Mutations in a minibinder against an STY1053 family phage-associated protein

The binder covered an exposed strand of the target, the loops at either end of it, and a nearby patch containing a tryptophan. The target was an STY1053 family phage-associated protein from Enterobacterales, possibly a single domain of it, and the binder had 78 residues. All structures and effects described here were computed, and none was measured in the laboratory.

Target sequence: MKYLVSHAAILRFPDNTQVELTPGIHSFPQEVVEHWAFAAHAKPISDDDINAMNQMGDLAQQVKALQTQLAEKDKYIAELKAQLGEKEIVNPEPEKVKAHGKKQQPTNG

Starting binder sequence: SYYMRVRAAAERAAREAGGTTYVDDYGNIRVRFRDGAAIVVRVSLDPSGEPIMPFAAAPAENPKVRRFIRLFDRYLAQ

The two are predicted to dock like this:
């Protein structure tokens, strides 16, 4: 039987042993389940519930991976935009090339 | 009595760990801390009639809870 532990707790037993309950899905010996305070910190969970939670966990990992990929692509796009901005600054005024007569060149490049 | 020894140790450990104690309607010794951590100490008999004092404490990682347990074990052993 699996149990879903809702929060961390310490259970002390009559023989002075103690067990720490950690959040998550765990199996416990019957002696632990029978502790008078166990039900305040944990509830039984079915195999169907575990399977559903595993499917949700797989989807959550996939979402996290996609979010990482989006962040990487956003960073790359920002880098490309910075490069394009640098080229535009280098060549900002093609129209003024004609105004001069002198020394200013219309060449891009 | 064993109950009074357990209660005295718990009250002393709670004061030194920064908590307060009270006894609930069932005789359990309850410890509360300002941050919401709590301990419940129950004194009962095992099947052979020997007194025992199982307890529960949450949250387990709270330093006041861990300090209480260390002090409680020390004072109960005296």
């Amino acid at each position: 039987m699996k149990y879903l532990v809702s929060h961390a707790a310490i259970l002390r037993f009559p023989d002075n042993t103690q067990v720490e309950l950690t959040p998550g899905i765990h199996s416990f010996p019957q002696e632990v389940v029978e502790h008078w305070a166990f039900a305040a910190h944990a509830k039984p969970i079915s195999d169907d519930d575990i399977n559903a939670m595993n499917q949700m966990g797989d989807l959550a990992q996939q979402v996290k991976a996609l979010q990482t990929q989006l962040a990487e692509k956003d960073k790359y796009i920002a880098e490309l935009k910075a490069q394009l901005g640098e080229k535009e600054i280098v060549n900002p005024e093609p129209e003024k090339v004609k105004a001069h007569g002198k020394k200013q060149q219309p060449t891009n490049g | 009595s064993y109950y009074m020894r357990v209660r005295a140790a718990a009250e002393r450990a709670a004061r030194e760990a920064g908590g307060t104690t009270y006894v609930d309607d069932y005789g359990n010794i309850r410890v509360r801390f300002r941050d919401g951590a709590a301990i419940v100490v129950r004194v009962s008999l095992d099947p052979s009639g020997e007194p025992i004092m199982p307890f529960a404490a949450a949250p387990a990682e709270n330093p006041k809870v861990r300090r209480f347990i260390r002090l409680f074990d020390r004072y109960l052993a005296q």

In the starting model, the binder's fourth strand and the following loop ran alongside the target strand, with backbone hydrogen bonds from binder F55, A57 and A60 to target R12, I10 and A8, respectively. The binder's third strand met target W36, while its second helix supplied two salt bridges and a contact between binder I69 and target I10. Each variant was made by mutating the best design so far, initially the starting design, and was compared with it.

The first variant was R42F/P59A. Binder R42 had rested against target W36, and P59 had only grazed target A8. Predicted binding was reduced, and the variant could not be placed reliably on the target. Arginine can lay its charged end over a tryptophan ring, and proline restrains a loop, so either loss may have mattered.

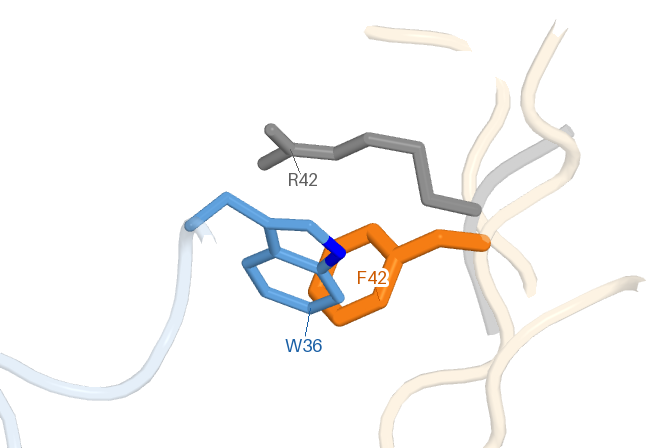
R42F near target W36, overlaid on the earlier pose, with the old side chain gray, the new one orange and target residues blue. The close-ups each come from a single predicted structure, whose polar contacts are dashed; a bond that most other predictions lack is treated as absent in the text.

V40N/F55M changed a valine touching target W36 and a phenylalanine that lay against target R12, with backbone hydrogen bonds to R12 and target H35. The modelled interface deteriorated, leaving the pose uncertain. Asparagine is a polar neighbor for a tryptophan, and methionine lacks a flat ring to set against arginine; both are plausible costs.

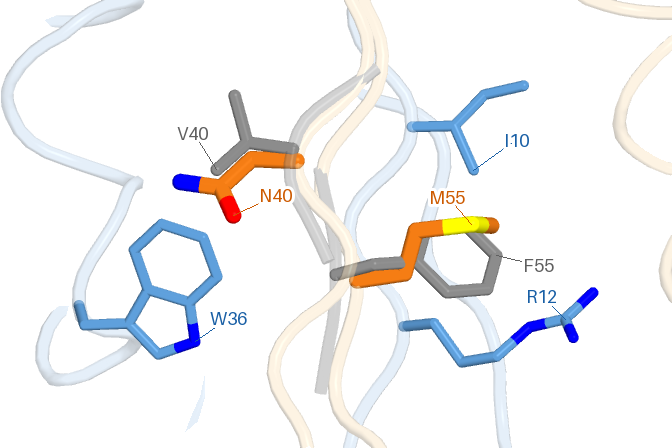
V40N and F55M with target I10, R12 and W36.

F55I/E61Q replaced the same phenylalanine and a loop glutamate that brushed target A8. Computed binding went down, and no dependable contacts emerged. Isoleucine suits a strand but may cover target R12 less well than a ring, although the lost charge at binder position 61 could also have contributed.

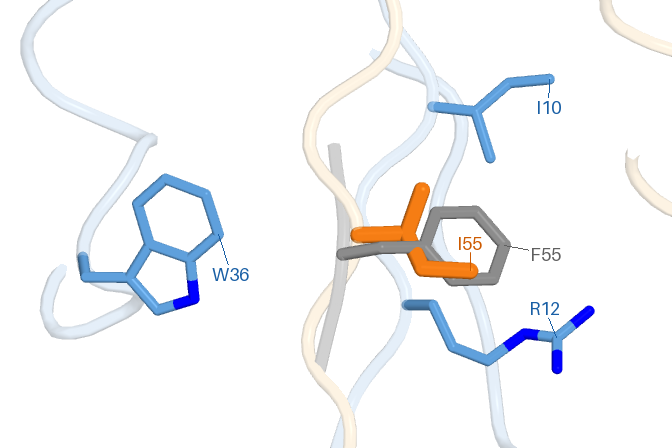
F55I overlaid on the earlier pose, with target I10, R12 and W36.

In A60I/D73E, the alanine had been hydrogen-bonded to target A8 and nestled against target A8, A9 and I10, while the aspartate had formed a salt bridge with target R12. Predicted binding fell, and the arrangement of the chains was unresolved. Isoleucine may have crowded the backbone pairing, or the longer glutamate may have misplaced the charge.

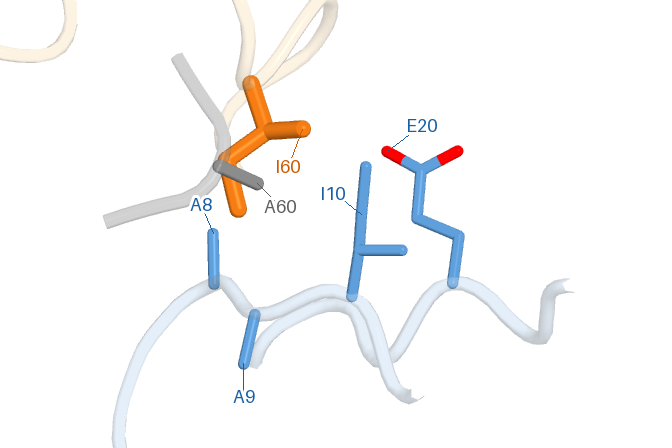
A60I with target A8, A9, I10 and E20.

A58H/P59L altered an alanine touching target A9 and the proline beside target A8. The modelled interface worsened and gave no trustworthy pose. Both side chains grew where the backbones ran close together, which suggested crowding, perhaps compounded by a looser loop.

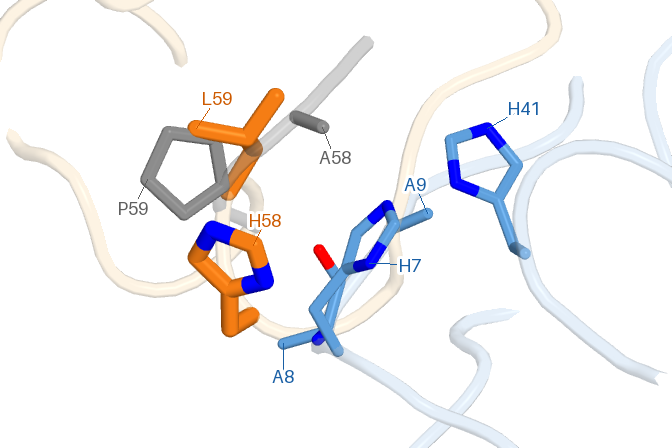
A58H and P59L overlaid on the earlier pose, with target H7, A8, A9 and H41.

R66Y/D73L changed the helix residues that formed salt bridges with target E20 and R12, respectively. Computed binding declined, and the binder's position became doubtful. Neither replacement is charged, so two target charges were probably left without their partners.

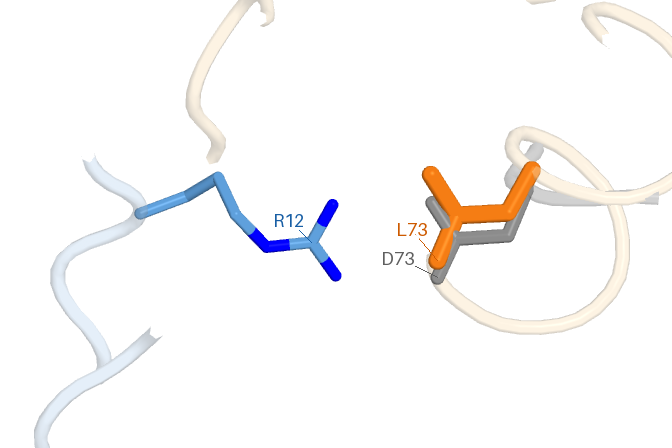
D73L overlaid on the earlier pose, with target R12.

The next variant was A56I/E61Y. Binder A56 had lightly touched target I10, L11, H35, W36, A37 and H41, and E61 had been at the edge of target A8. Predicted binding was reduced, with no well-defined complex. So many near neighbors suggested an enclosed space at position 56, possibly too small for isoleucine.

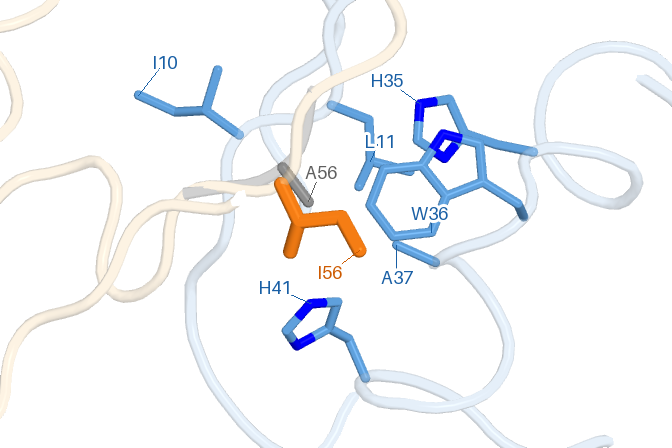
A56I overlaid on the earlier pose, with target I10, L11, H35, W36, A37 and H41.

A56S/R66N changed that enclosed alanine together with the arginine paired with target E20. The modelled interface deteriorated, and the pose was again uncertain. Asparagine cannot form the salt bridge, and serine may have buried a hydroxyl without a hydrogen-bonding partner.

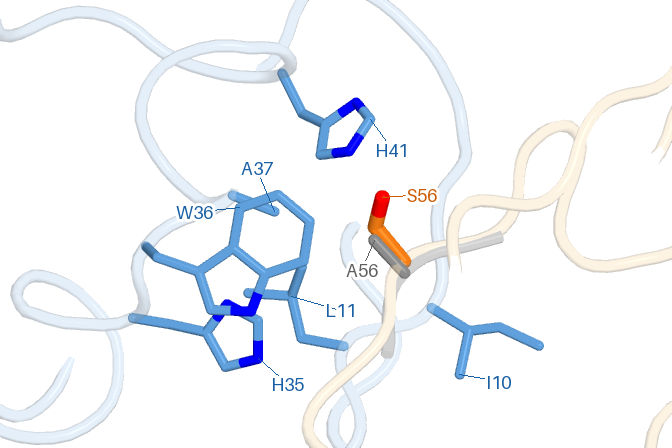
A56S with target I10, L11, H35, W36, A37 and H41.

F55Y/V65Y put tyrosines in place of the phenylalanine against target R12 and a helix valine that skimmed target I10. Computed binding went down, and no reliable placement was found. The ring at position 55 remained, so the added hydroxyl or the extra bulk at position 65 may have been responsible.

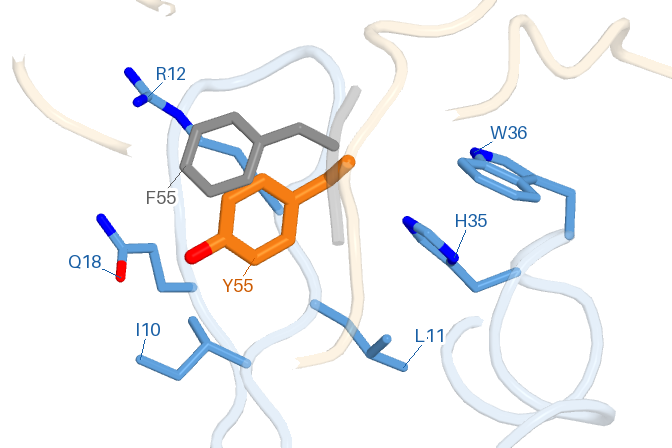
F55Y with target I10, L11, R12, Q18, H35 and W36.

I52W/D73W replaced an isoleucine resting on target P14 and the aspartate paired with target R12. Predicted binding weakened, and the contacts could not be established. Tryptophan can stack on proline or arginine, but two such large rings may not have fitted, and the charge pair was forfeited.

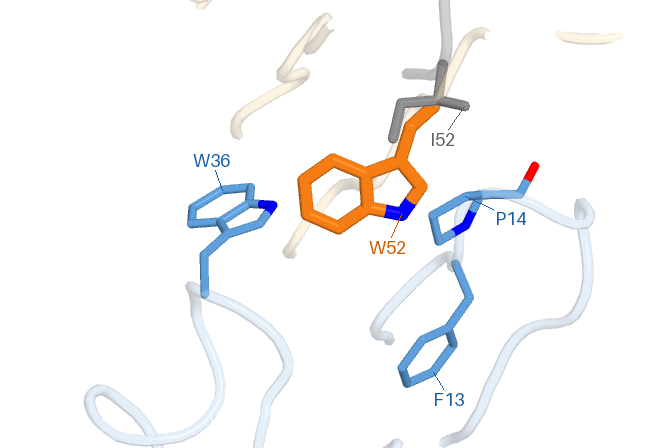
I52W overlaid on the earlier pose, with target F13, P14 and W36.

F55D/A56E placed acids at the phenylalanine beside target R12 and the alanine enclosed near target L11 and W36. The modelled interface deteriorated, without a settled pose. Burying charge at position 56 would be costly, and aspartate is poorly suited to a strand.

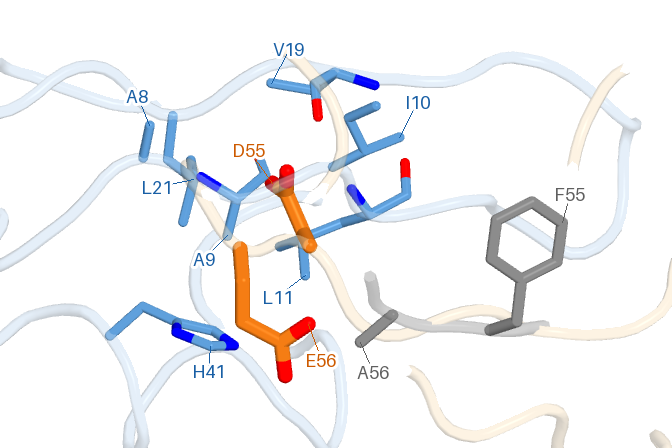
F55D and A56E overlaid on the earlier pose, with target residues including I10, L11 and H41.

I52V/F55E shortened the side chain on target P14 and exchanged the ring on target R12 for an acid. Computed binding dropped, and the docking was unreliable. Any attraction between glutamate and arginine apparently did not offset the nonpolar surface lost at the two positions.

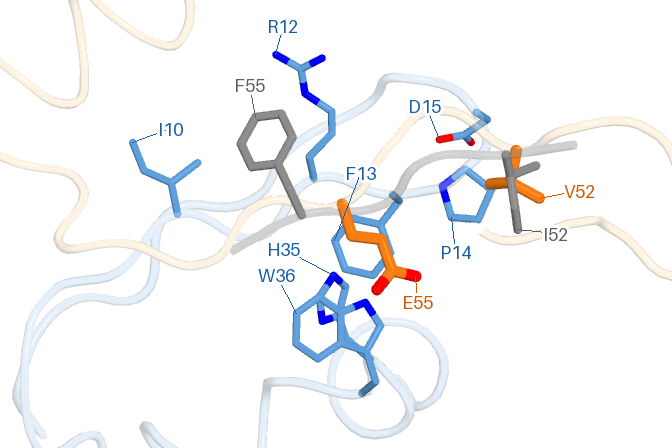
I52V and F55E overlaid on the earlier pose, with target residues including R12, P14 and W36.

V41I/E50R changed residues in the binder's third and fourth strands, neither of which consistently touched the target. Predicted binding was greatly improved, and this variant became the best design so far. The new side chains also made no lasting target contact, but binder P54 gained contact with target P14, and binder A60 with target E20. The contacts did not explain how the mutations acted. Better internal packing or altered charge may have steadied the binding strand, and the two effects could not be separated.

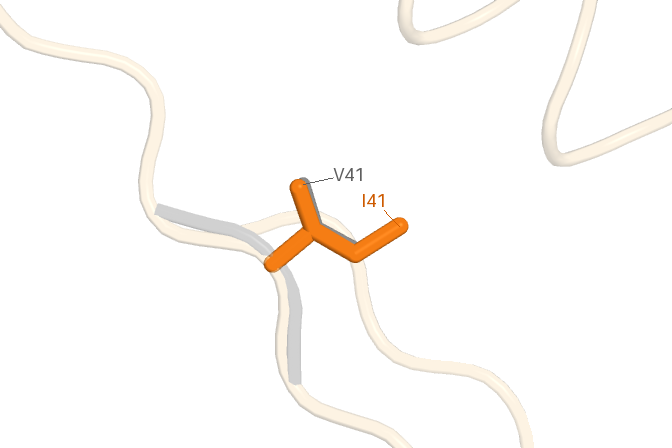
V41I, with no target residue near enough to be drawn.

With V41I/E50R carried forward, R42K/A60F changed the arginine on target W36 and the alanine against target A8, A9, I10 and E20. The modelled interface deteriorated sharply and lost its defined pose. Phenylalanine was probably too large for position 60, though lysine also lacks arginine's flat end for stacking on tryptophan.

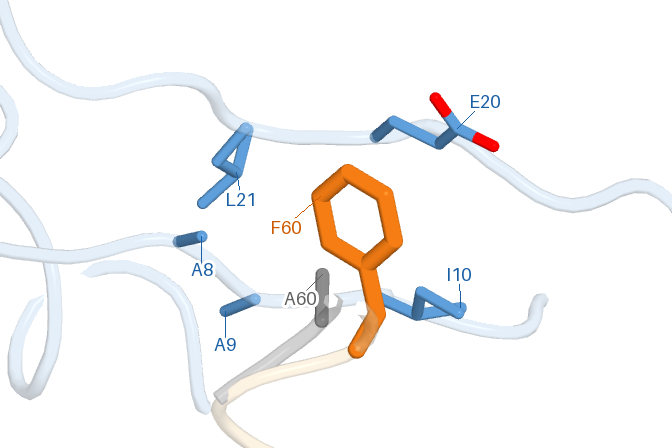
A60F with target A8, A9, I10, E20 and L21.

F55Y/A58L altered the ring on target R12 and the alanine on target A9. Computed binding went down steeply, and the complex could not be modelled with confidence. As with histidine earlier, a larger residue at position 58 may have pushed the strands apart, but the tyrosine could not be excluded as the cause.

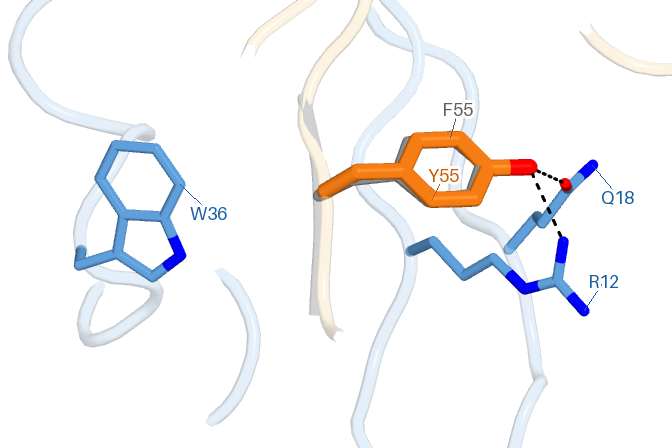
F55Y with target R12, Q18 and W36.

R42H/E61F replaced the arginine against target W36 and the glutamate that grazed target A8. Predicted binding was reduced, although the pose held. Binder H42 still touched target W36, and F61 now lay against target A8. The contacts alone did not account for the decline; histidine may have been a weaker partner for the tryptophan, or the loop may have favored glutamate.

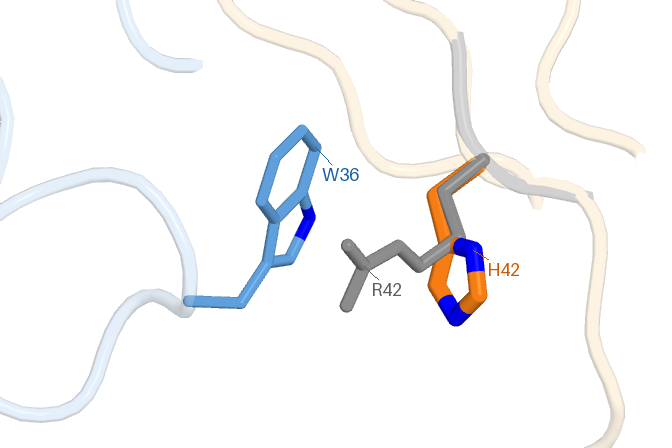
R42H with target W36.

P59I/A60P shifted the loop proline by one position, from beside target A8 to the site hydrogen-bonded to it. The modelled interface became much worse, with no dependable pose. Proline has no backbone amide hydrogen and restricts the chain's shape, so it probably disturbed the pairing, while position 59 lost its own restraint.

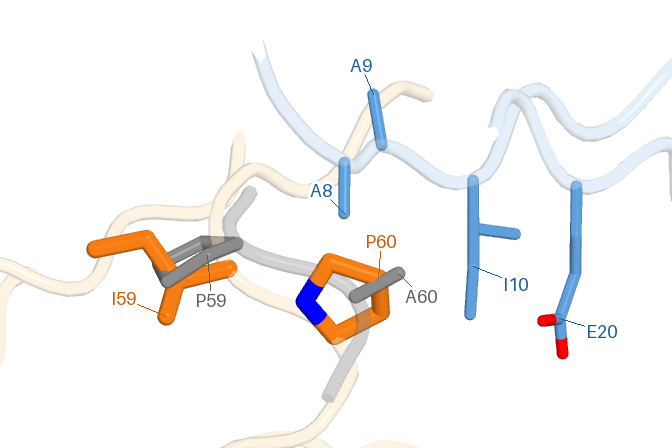
P59I and A60P with target A8, A9, I10 and E20.

T21S/P54E changed a first-strand threonine with no regular target contact and a proline lying against target F13, P14 and W36. Computed binding went up substantially, making this the best design so far. Binder E54 no longer contacted target F13, but it kept P14 and W36 and added a hydrogen bond to W36. Glutamate can offer both a nonpolar stem and an acceptor for the tryptophan's ring NH, and removing proline may have regularized the strand. S21 stayed out of contact, but an indirect contribution remained possible.

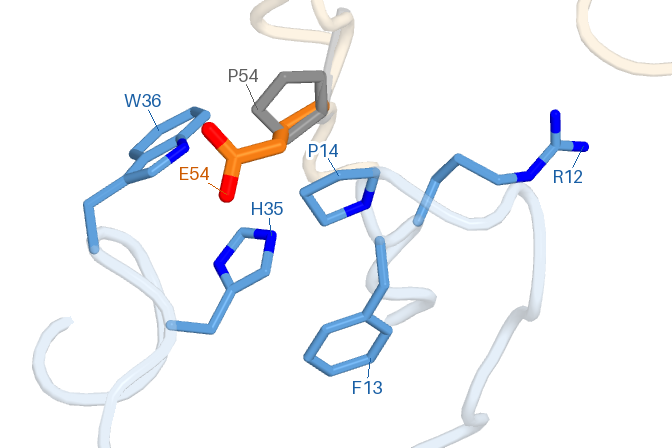
P54E with target R12, F13, P14, H35 and W36.

E54F/A60L, made with T21S/P54E retained, replaced the glutamate touching target P14 and hydrogen-bonded to W36, and the alanine against target A8, A9 and I10. Predicted binding was greatly reduced, and the pose became uncertain. Phenylalanine cannot reproduce the side-chain hydrogen bond, and leucine probably crowded position 60.

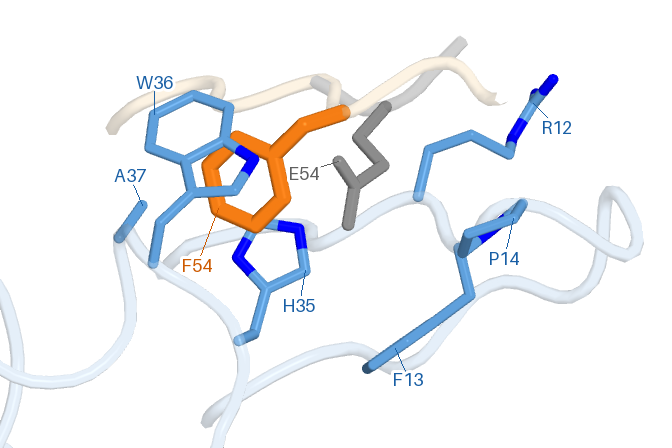
E54F overlaid on the earlier pose, with target R12, F13, P14, H35, W36 and A37.

The best design overall carried T21S/V41I/E50R/P54E. Its interface was modelled with confidence, and its predicted binding was far better than that of the starting design.

Final binder sequence: SYYMRVRAAAERAAREAGGTSYVDDYGNIRVRFRDGAAIVIRVSLDPSGRPIMEFAAAPAENPKVRRFIRLFDRYLAQ

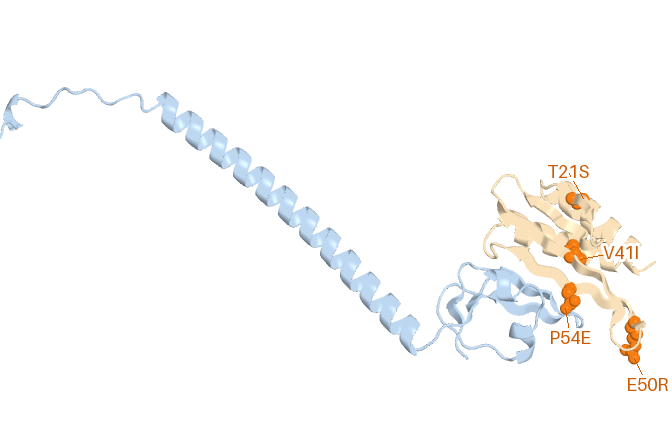
The final complex, with the target pale blue, the binder pale orange and the side chains that differ from the start as orange spheres.

For this target, the predictions favored a binder strand paired through the backbones of F55, A57 and A60 with target R12, I10 and A8. They favored alanine at binder positions 56, 58 and 60, proline at 59, and phenylalanine at 55 against target R12. Around target W36, the preferred set was binder V40, R42 and a hydrogen-bonding glutamate at 54, with I52 covering target P14. On the helix, binder R66 and D73 matched the charges of target E20 and R12, and I69 covered target I10. Isoleucine at 41 and arginine at 50 were jointly favored despite lying outside the interface. Because mutations came in pairs, each single-position preference remained an inference. The models argued against bulk or buried charge beside the paired strands, proline at position 60, and removal of the salt bridges.